The target was a putative bacterial pre-16S rRNA nuclease, possibly a single domain of the full protein.

Target sequence: MGRVIPGGNRVGRLLALDLGTKRVGLAVTDPLKMIASPLSTLTVTSEERLLKQVLDLVGKMDIELVIIGYPLHQDGRVSPGCQHSRNFALALNRKGIQTVLWDERYSSLDAADLLREAGLTRKKATGKLDRIAASFILRDYLESQPS

Starting minibinder sequence: DDEEAFDAFLDFLEEEFAAPAKEFEENVKKGVSKKDLRKAVKKFEARNEALVYMFYKAKKEGRTDEFKKFLEKLKNQ

Folding the sequences together gives this model.
Amino acid sequence: MGRVIPGGNRVGRLLALDLGTKRVGLAVTDPLKMIASPLSTLTVTSEERLLKQVLDLVGKMDIELVIIGYPLHQDGRVSPGCQHSRNFALALNRKGIQTVLWDERYSSLDAADLLREAGLTRKKATGKLDRIAASFILRDYLESQPS
Amino acid sequence: DDEEAFDAFLDFLEEEFAAPAKEFEENVKKGVSKKDLRKAVKKFEARNEALVYMFYKAKKEGRTDEFKKFLEKLKNQ
């Protein structure tokens, strides 16, 4: 199930971020943390603006934990995307938001990766792909958690 | 043509992620146990996951038009 946020109050939802350089796919759970679904896709204009947008969502939707994709190389070495994810997680932590860096290599099915690979040949970018991929990442996180 | 099939698949997935929310709410009102709710969600998620693999395979084999027709049949059942 979800984690109890420090301070003794249970708060409902989980939020997942699929951080990209141009777009961020968002997915959210229901308050019982059982169903992951696409939420929206944000266009990246600046890290400061993105942080403000995510903080607003955290408050508005009672998010207790933010899951951030951690795109390690197949051999376990960090990538530039990993540093970006780590820096954004730290920025959220400084605002009191609890985060998890989620290793995308251990997703049980690779559905998000298959969708991304299928989208590599597209002429036009689509925000739908980004938020659907975030939903699969969030679903995989939920399945990896005990009880 | 592949792009059209992919867009149709993404639309399908987004709609399918929304469908269990309604059924989920109904089952909560009926008093279905949390355990049984989880089982239903897992079956739904496994289906969507299988569809992603099917689309990926269809794309690699040049058969995305056939997959698009398959999706249309699923929507109409």
């Amino acid at each position: 199930m979800g984690r109890v946020i420090p301070g003794g109050n249970r708060v409902g939802r989980l939020l997942a971020l699929d951080l990209g350089t141009k777009r961020v796919g968002l997915a959210v759970t229901d308050p019982l943390k059982m169903i992951a679904s696409p939420l929206s896709t944000l266009t990246v204009t600046s890290e400061e603006r993105l942080l403000k947008q995510v903080l607003d969502l955290v408050g508005k939707m009672d998010i207790e934990l933010v899951i951030i994709g951690y795109p390690l190389h197949q051999d376990g070495r960090v990538s530039p995307g990993c540093q970006h994810s780590r820096n954004f997680a730290l920025a959220l932590n400084r605002k009191g938001i609890q985060t998890v860096l989620w290793d995308e290599r251990y997703s049980s099915l690779d559905a998000a990766d298959l969708l991304r690979e299928a989208g590599l040949t597209r002429k036009k970018a689509t925000g739908k792909l980004d938020r659907i991929a975030a939903s699969f990442i969030l679903r995989d996180y939920l399945e990896s958690q005990p009880s | 043509d592949d792009e059209e099939a992919f867009d149709a698949f993404l639309d399908f997935l987004e709609e399918e992620f929304a469908a269990p929310a309604k059924e989920f709410e109904e089952n909560v009102k009926k008093g279905v146990s949390k355990k049984d709710l989880r089982k239903a969600v897992k079956k739904f998620e496994a289906r969507n996951e299988a569809l992603v693999y099917m689309f990926y395979k269809a794309k690699k084999e040049g058969r995305t038009d056939e997959f698009k027709k398959f999706l249309e049949k699923l929507k109409n059942q």

The site combined a nonpolar helical surface (L114, L115, I132, F136), the basic residues R122, K128, R131 and R139, and a loop bearing M34 and I35. The binder met it with its first two helices. All structures were computational predictions, and every outcome was calculated from the modelled interface rather than measured. Each step modified the current lead, initially the starting design.

The first step made E14K, and against the current lead this variant was predicted to bind far more weakly. The binder's E14 had formed a salt bridge with the target's R131, and with lysine no reliable complex emerged. A positive charge was probably repelled by R131 and the neighbouring K128.

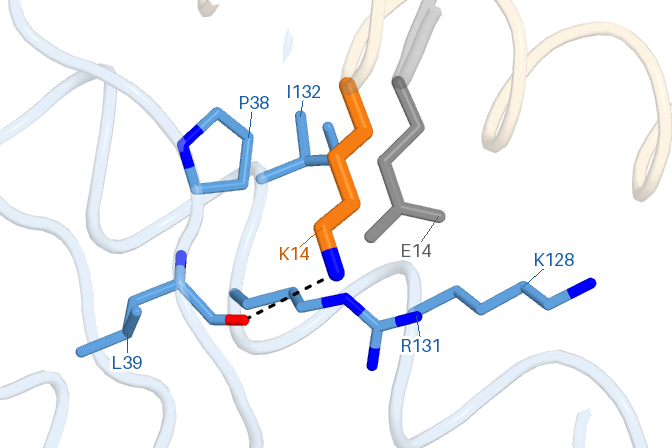
E14K is shown near target residues K128, R131 and I132, with the old side chain gray, the new one orange and the target's residues blue. Each close-up shows one of several predicted models, with close polar atoms joined by dashes; the text counts only contacts that most of the models share.

With K34A+R38K, predicted binding suffered. Binder position 34 only grazed the target's M34 as either residue, while K38 kept the arginine's contact with M34 and added a hydrogen bond to the target's S147. The binder's F17 lost the target's S37, but these small differences did not clearly explain the decline.

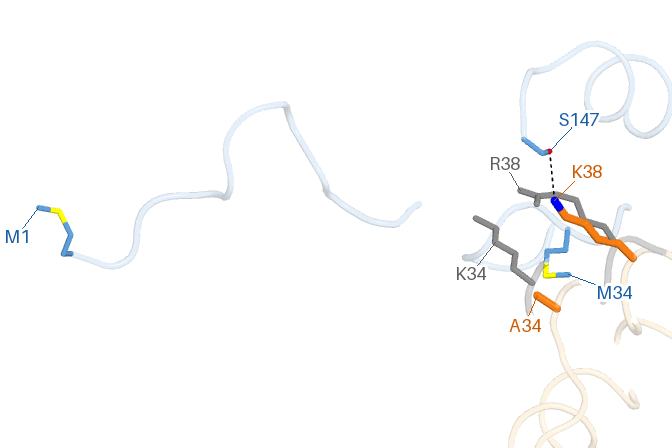
R38K and K34A are shown with target residues M34 and S147.

Variant E3K+F9W+L13Y behaved in the model as a compromised binder. K3 gave up the glutamate's contact with the target's R122, and neither W9 nor Y13 retained its predecessor's contact with the target's L115. The binder also shifted position, possibly displaced by the larger rings or the reversed charge.

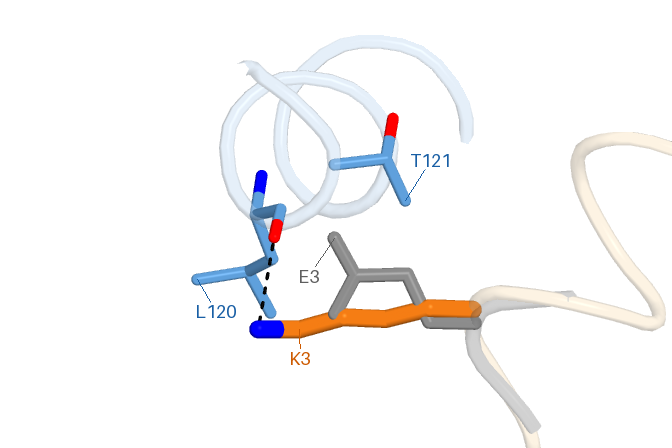
E3K is shown near target residues L120 and T121, with the old binder superimposed on the new pose.

Carrying E49L, the binder was expected to bind like the current lead, which was retained. The glutamate had touched the target's L109 and paired with R139, whereas leucine lay against F136 and R139. The binder's E45 took over the salt bridge, which may have helped offset the losses, including those between its Y53 and L109.

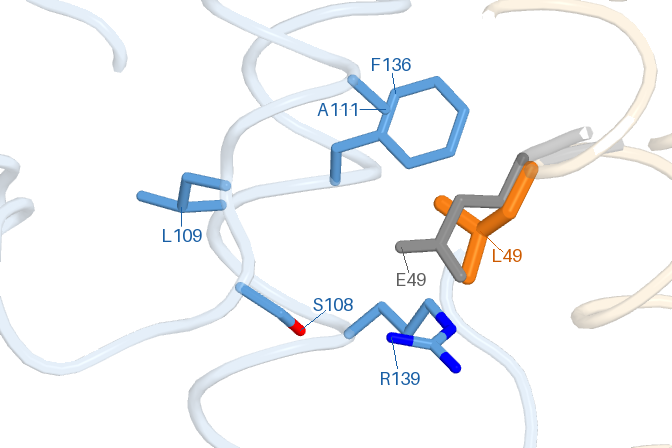
E49L is shown with target residues L109, F136 and R139.

Relative to the current lead, E14R+K60L was predicted to bind far worse. The salt bridge to the target's R131 was again removed, and the complex could not be modelled with confidence. Because K60 had made no stable contact, and lysine at position 14 had had a similar effect alone, the arginine was the likelier cause.

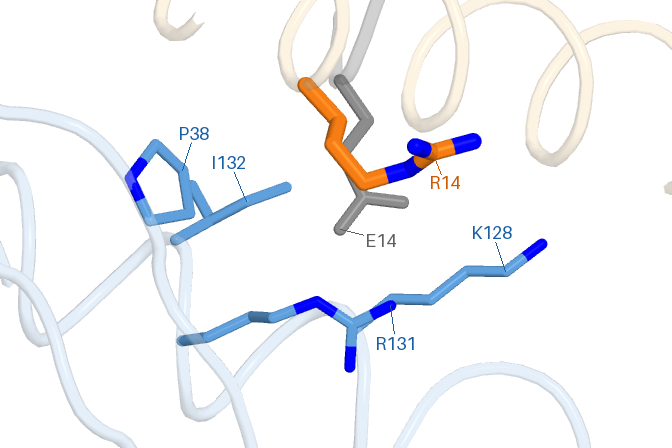
E14R is shown near target residues K128, R131 and I132.

The L37M change was predicted to leave the binder just as able to bind, and was not adopted. Leucine had rested against the target's M34, which methionine only brushed, suggesting that close packing here contributed little.

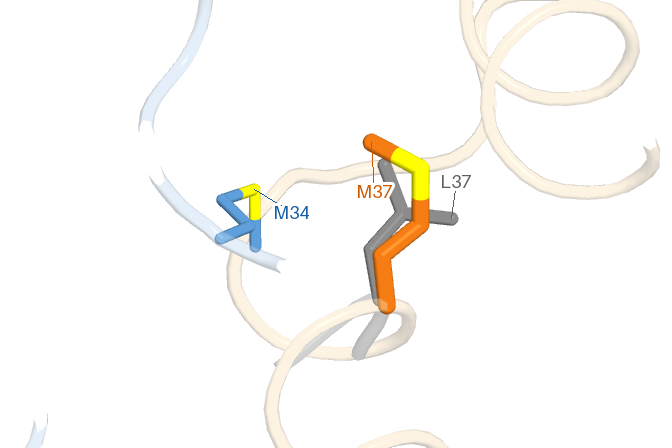
L37M is shown beside target residue M34.

The K60S variant and the unchanged current lead were computed to bind about equally. Neither side chain engaged the target consistently, and the loss of contact between the binder's F24 and the target's L32 had no evident cost.

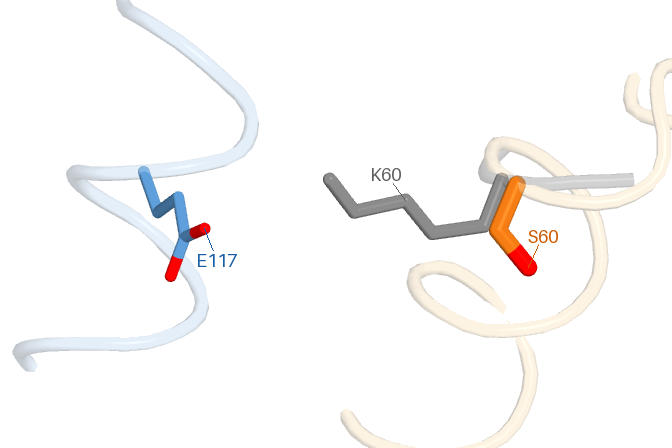
K60S is shown with target residue E117.

With F6R+L13V+K59N, predicted binding suffered severely, and no dependable binding mode was found. F6 had lain against the target's A118, G119 and R122, L13 against L115 and I132, and K59 against A118. Placing a positive charge near R122 and shortening a nonpolar side chain were both plausible causes, although the step could not separate them.

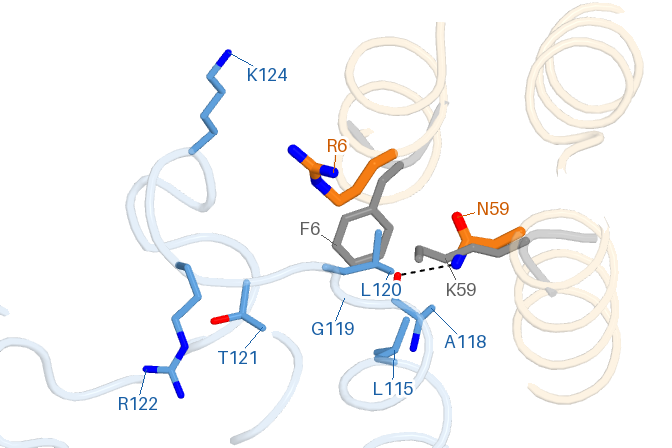
F6R and K59N are shown near target residues A118, G119 and R122.

Variant F24Y+F55W emerged from the calculation as a poorer binder. Y24 kept the target's L32 and gained I35 but lost D30 and M34, while W55 loosened the contact with A118. The binder's Y56 also lost its hydrogen bond to the target's E117, so one or both larger rings may have disturbed the fit.

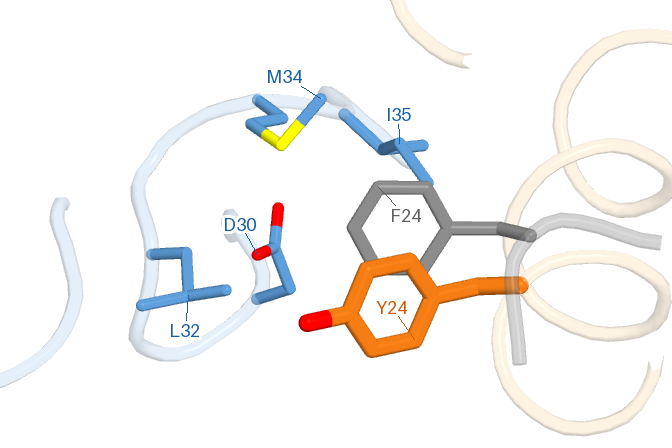
F24Y is shown with target residues D30, L32, M34 and I35.

Carrying E45D, the binder was predicted to bind better, and this variant became the current lead. Aspartate remained against the target's R139 and near the like-charged E143, but added a backbone hydrogen bond with R139, while the binder's N48 reached the target's F136. The shorter side chain perhaps let the second helix settle more closely.

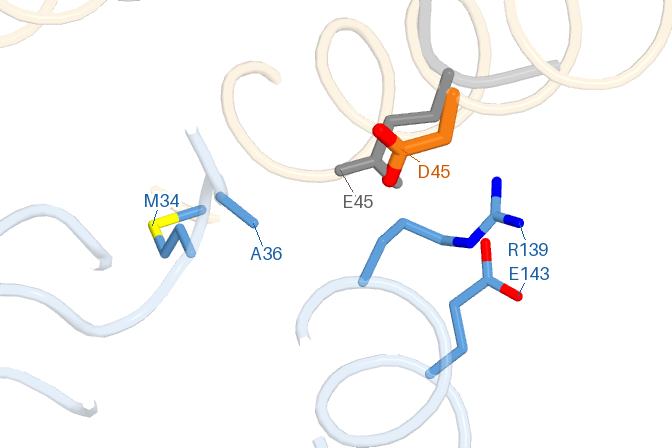
E45D is shown with target residues R139 and E143.

Relative to this new lead, E14N+L37M+Y53H was expected to bind worse. N14 replaced the salt bridge to the target's R131 with a hydrogen bond and touched I132, M37 stayed against M34, and H53 exchanged L109 for L114. The new contact between the binder's N48 and the target's F136 disappeared. Since L37M had been neutral earlier, the other changes were more probably responsible.

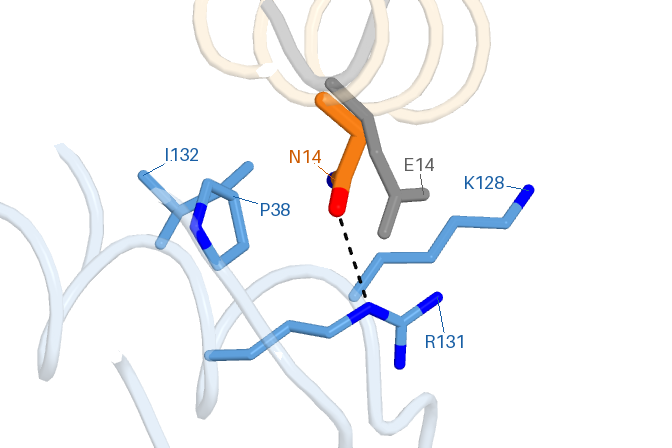
E14N is shown with target residues R131 and I132.

The E3D+N48T+E49T variant was predicted to be better able to bind, and was carried forward. D3 kept a hydrogen bond to the backbone of the target's K123 and gained contact with R122. Both threonines hydrogen-bonded to the target's R139 while preserving their predecessors' contacts with F136 and L109, and the binder's D45 formed a salt bridge with the same arginine. Short polar side chains appeared to suit R139, although no single change could be credited.

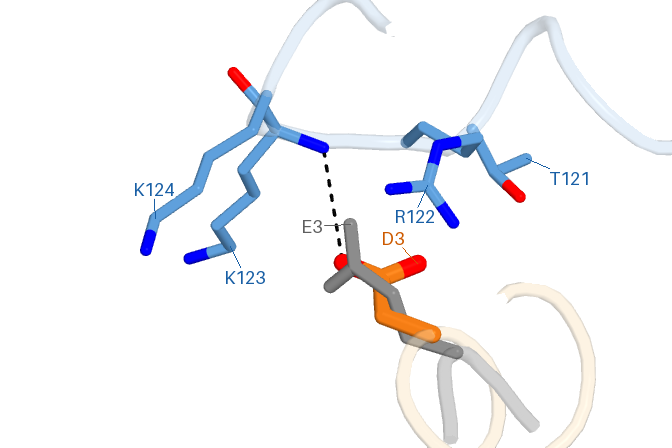
E3D is shown with target residues R122 and K123.

Against the current lead, L37E+V41T+V52M was computed to bind much more weakly. E37 drew away from the target's M34, and T41 exchanged I35 for R139. V52 had nestled among the target's A111, L114, L115 and F136, but methionine retained only the leucines. Polar groups facing the nonpolar loop, an overlong side chain in that hollow, or both may have been responsible.

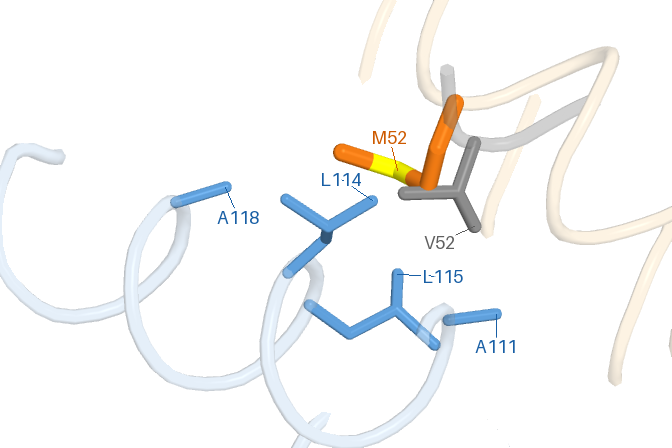
V52M is shown with target residues A111, L114 and L115, with the old binder superimposed on the new pose.

With E14L+P20G, predicted binding improved, and the variant became the current lead. Leucine gave up the salt bridge to the target's R131 but lay against P38, K128, R131 and I132, while G20 only grazed I35. Lysine and arginine have nonpolar stems, so leucine could plausibly pack there without the repulsion inferred for basic replacements. Removing proline may also have relaxed the first helix, and the two effects were not separated.

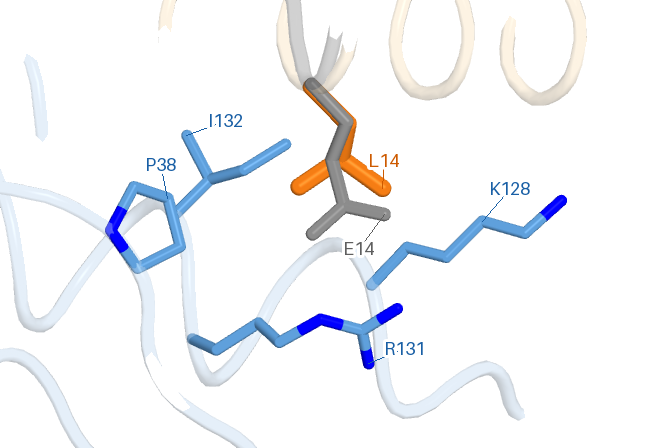
E14L is shown with target residues P38, K128, R131 and I132.

Variant F24L+V41I behaved in the model as an equivalent of the current lead, and was not kept. L24 preserved the contacts with the target's D30, M34 and I35, while I41 touched M34 instead of I35. The loop apparently required no aromatic ring at binder position 24.

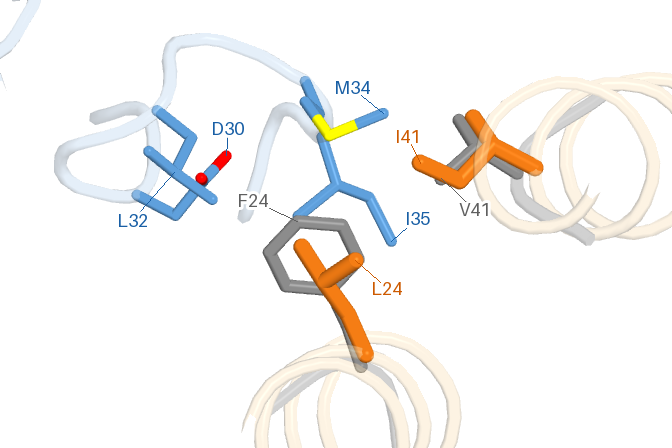
F24L and V41I are shown with target residues D30, M34 and I35.

Carrying Y53L+Y56H, the binder was expected to bind like the current lead, which again stood. L53 reached the target's L109, where tyrosine had only skimmed L114. H56 stayed against L114 but lost the hydrogen bond to the target's E117, so that bond was either minor or compensated.

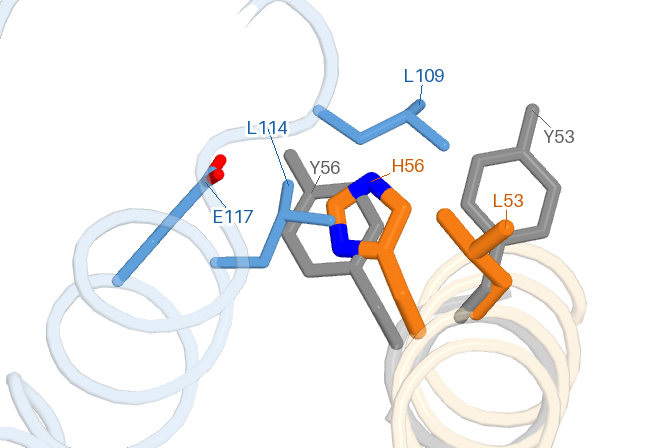
Y56H and Y53L are shown with target residues L109, L114 and E117.

Relative to the current lead, D7F+T49I was predicted to bind about the same, and was not adopted. F7 reached the target's K124 and A125, where aspartate had made no lasting contact. I49 traded a hydrogen bond with R139 for packing against L109, A111, F136 and R139, and the binder's D45 lost its backbone bond with R139. Nonpolar gains may simply have balanced polar losses.

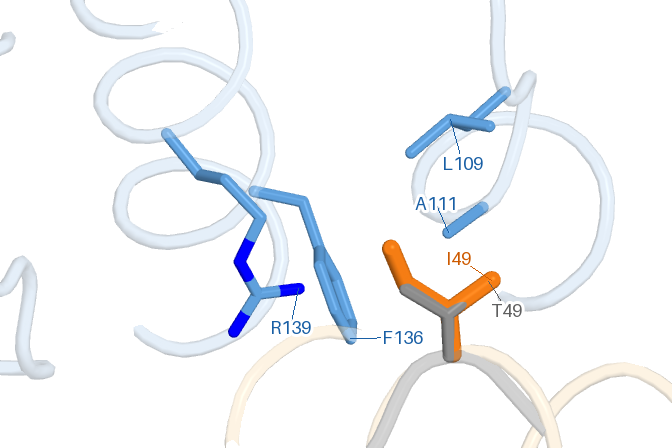
T49I is shown with target residues L109, A111, F136 and R139.

The best design overall therefore carried E3D+E14L+P20G+E45D+N48T+E49T. Its interface was modelled with confidence, and it was predicted to bind far better than the starting design.

Final sequence: DDDEAFDAFLDFLLEEFAAGAKEFEENVKKGVSKKDLRKAVKKFDARTTALVYMFYKAKKEGRTDEFKKFLEKLKNQ

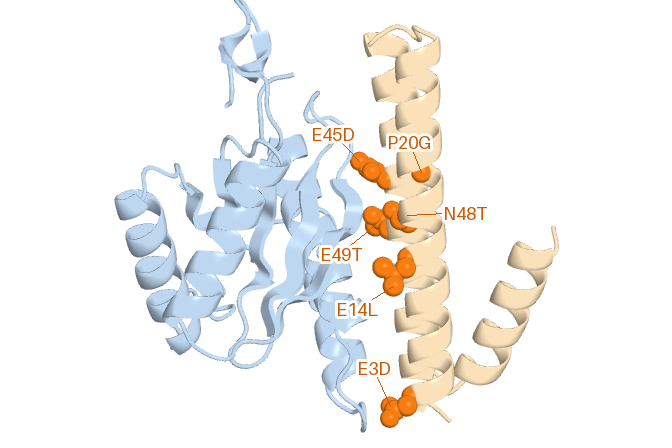
The whole final complex is shown with the target pale blue, the binder pale orange and the side chains that differ from the start as orange spheres.

The predictions favored a nonpolar core, with binder residues F6, F9, L10, L13, L14, F17 and V52 covering the target's helical surface, and nonpolar side chains at 24, 37 and 41 facing its M34 and I35 loop. Around this core they favored acidic or short polar groups: D3 at the target's K123 backbone, D11 opposite K128, and D45, T48 and T49 around R139. Binder positions 49 and 60 tolerated variety. The clearest feature to avoid was a positive charge at position 14. Basic residues at 3 or 6, larger side chains at 9, 13, 24, 52 or 55, and polar ones at 37 or 41 also accompanied weaker predicted binding, although each was tested only alongside other changes.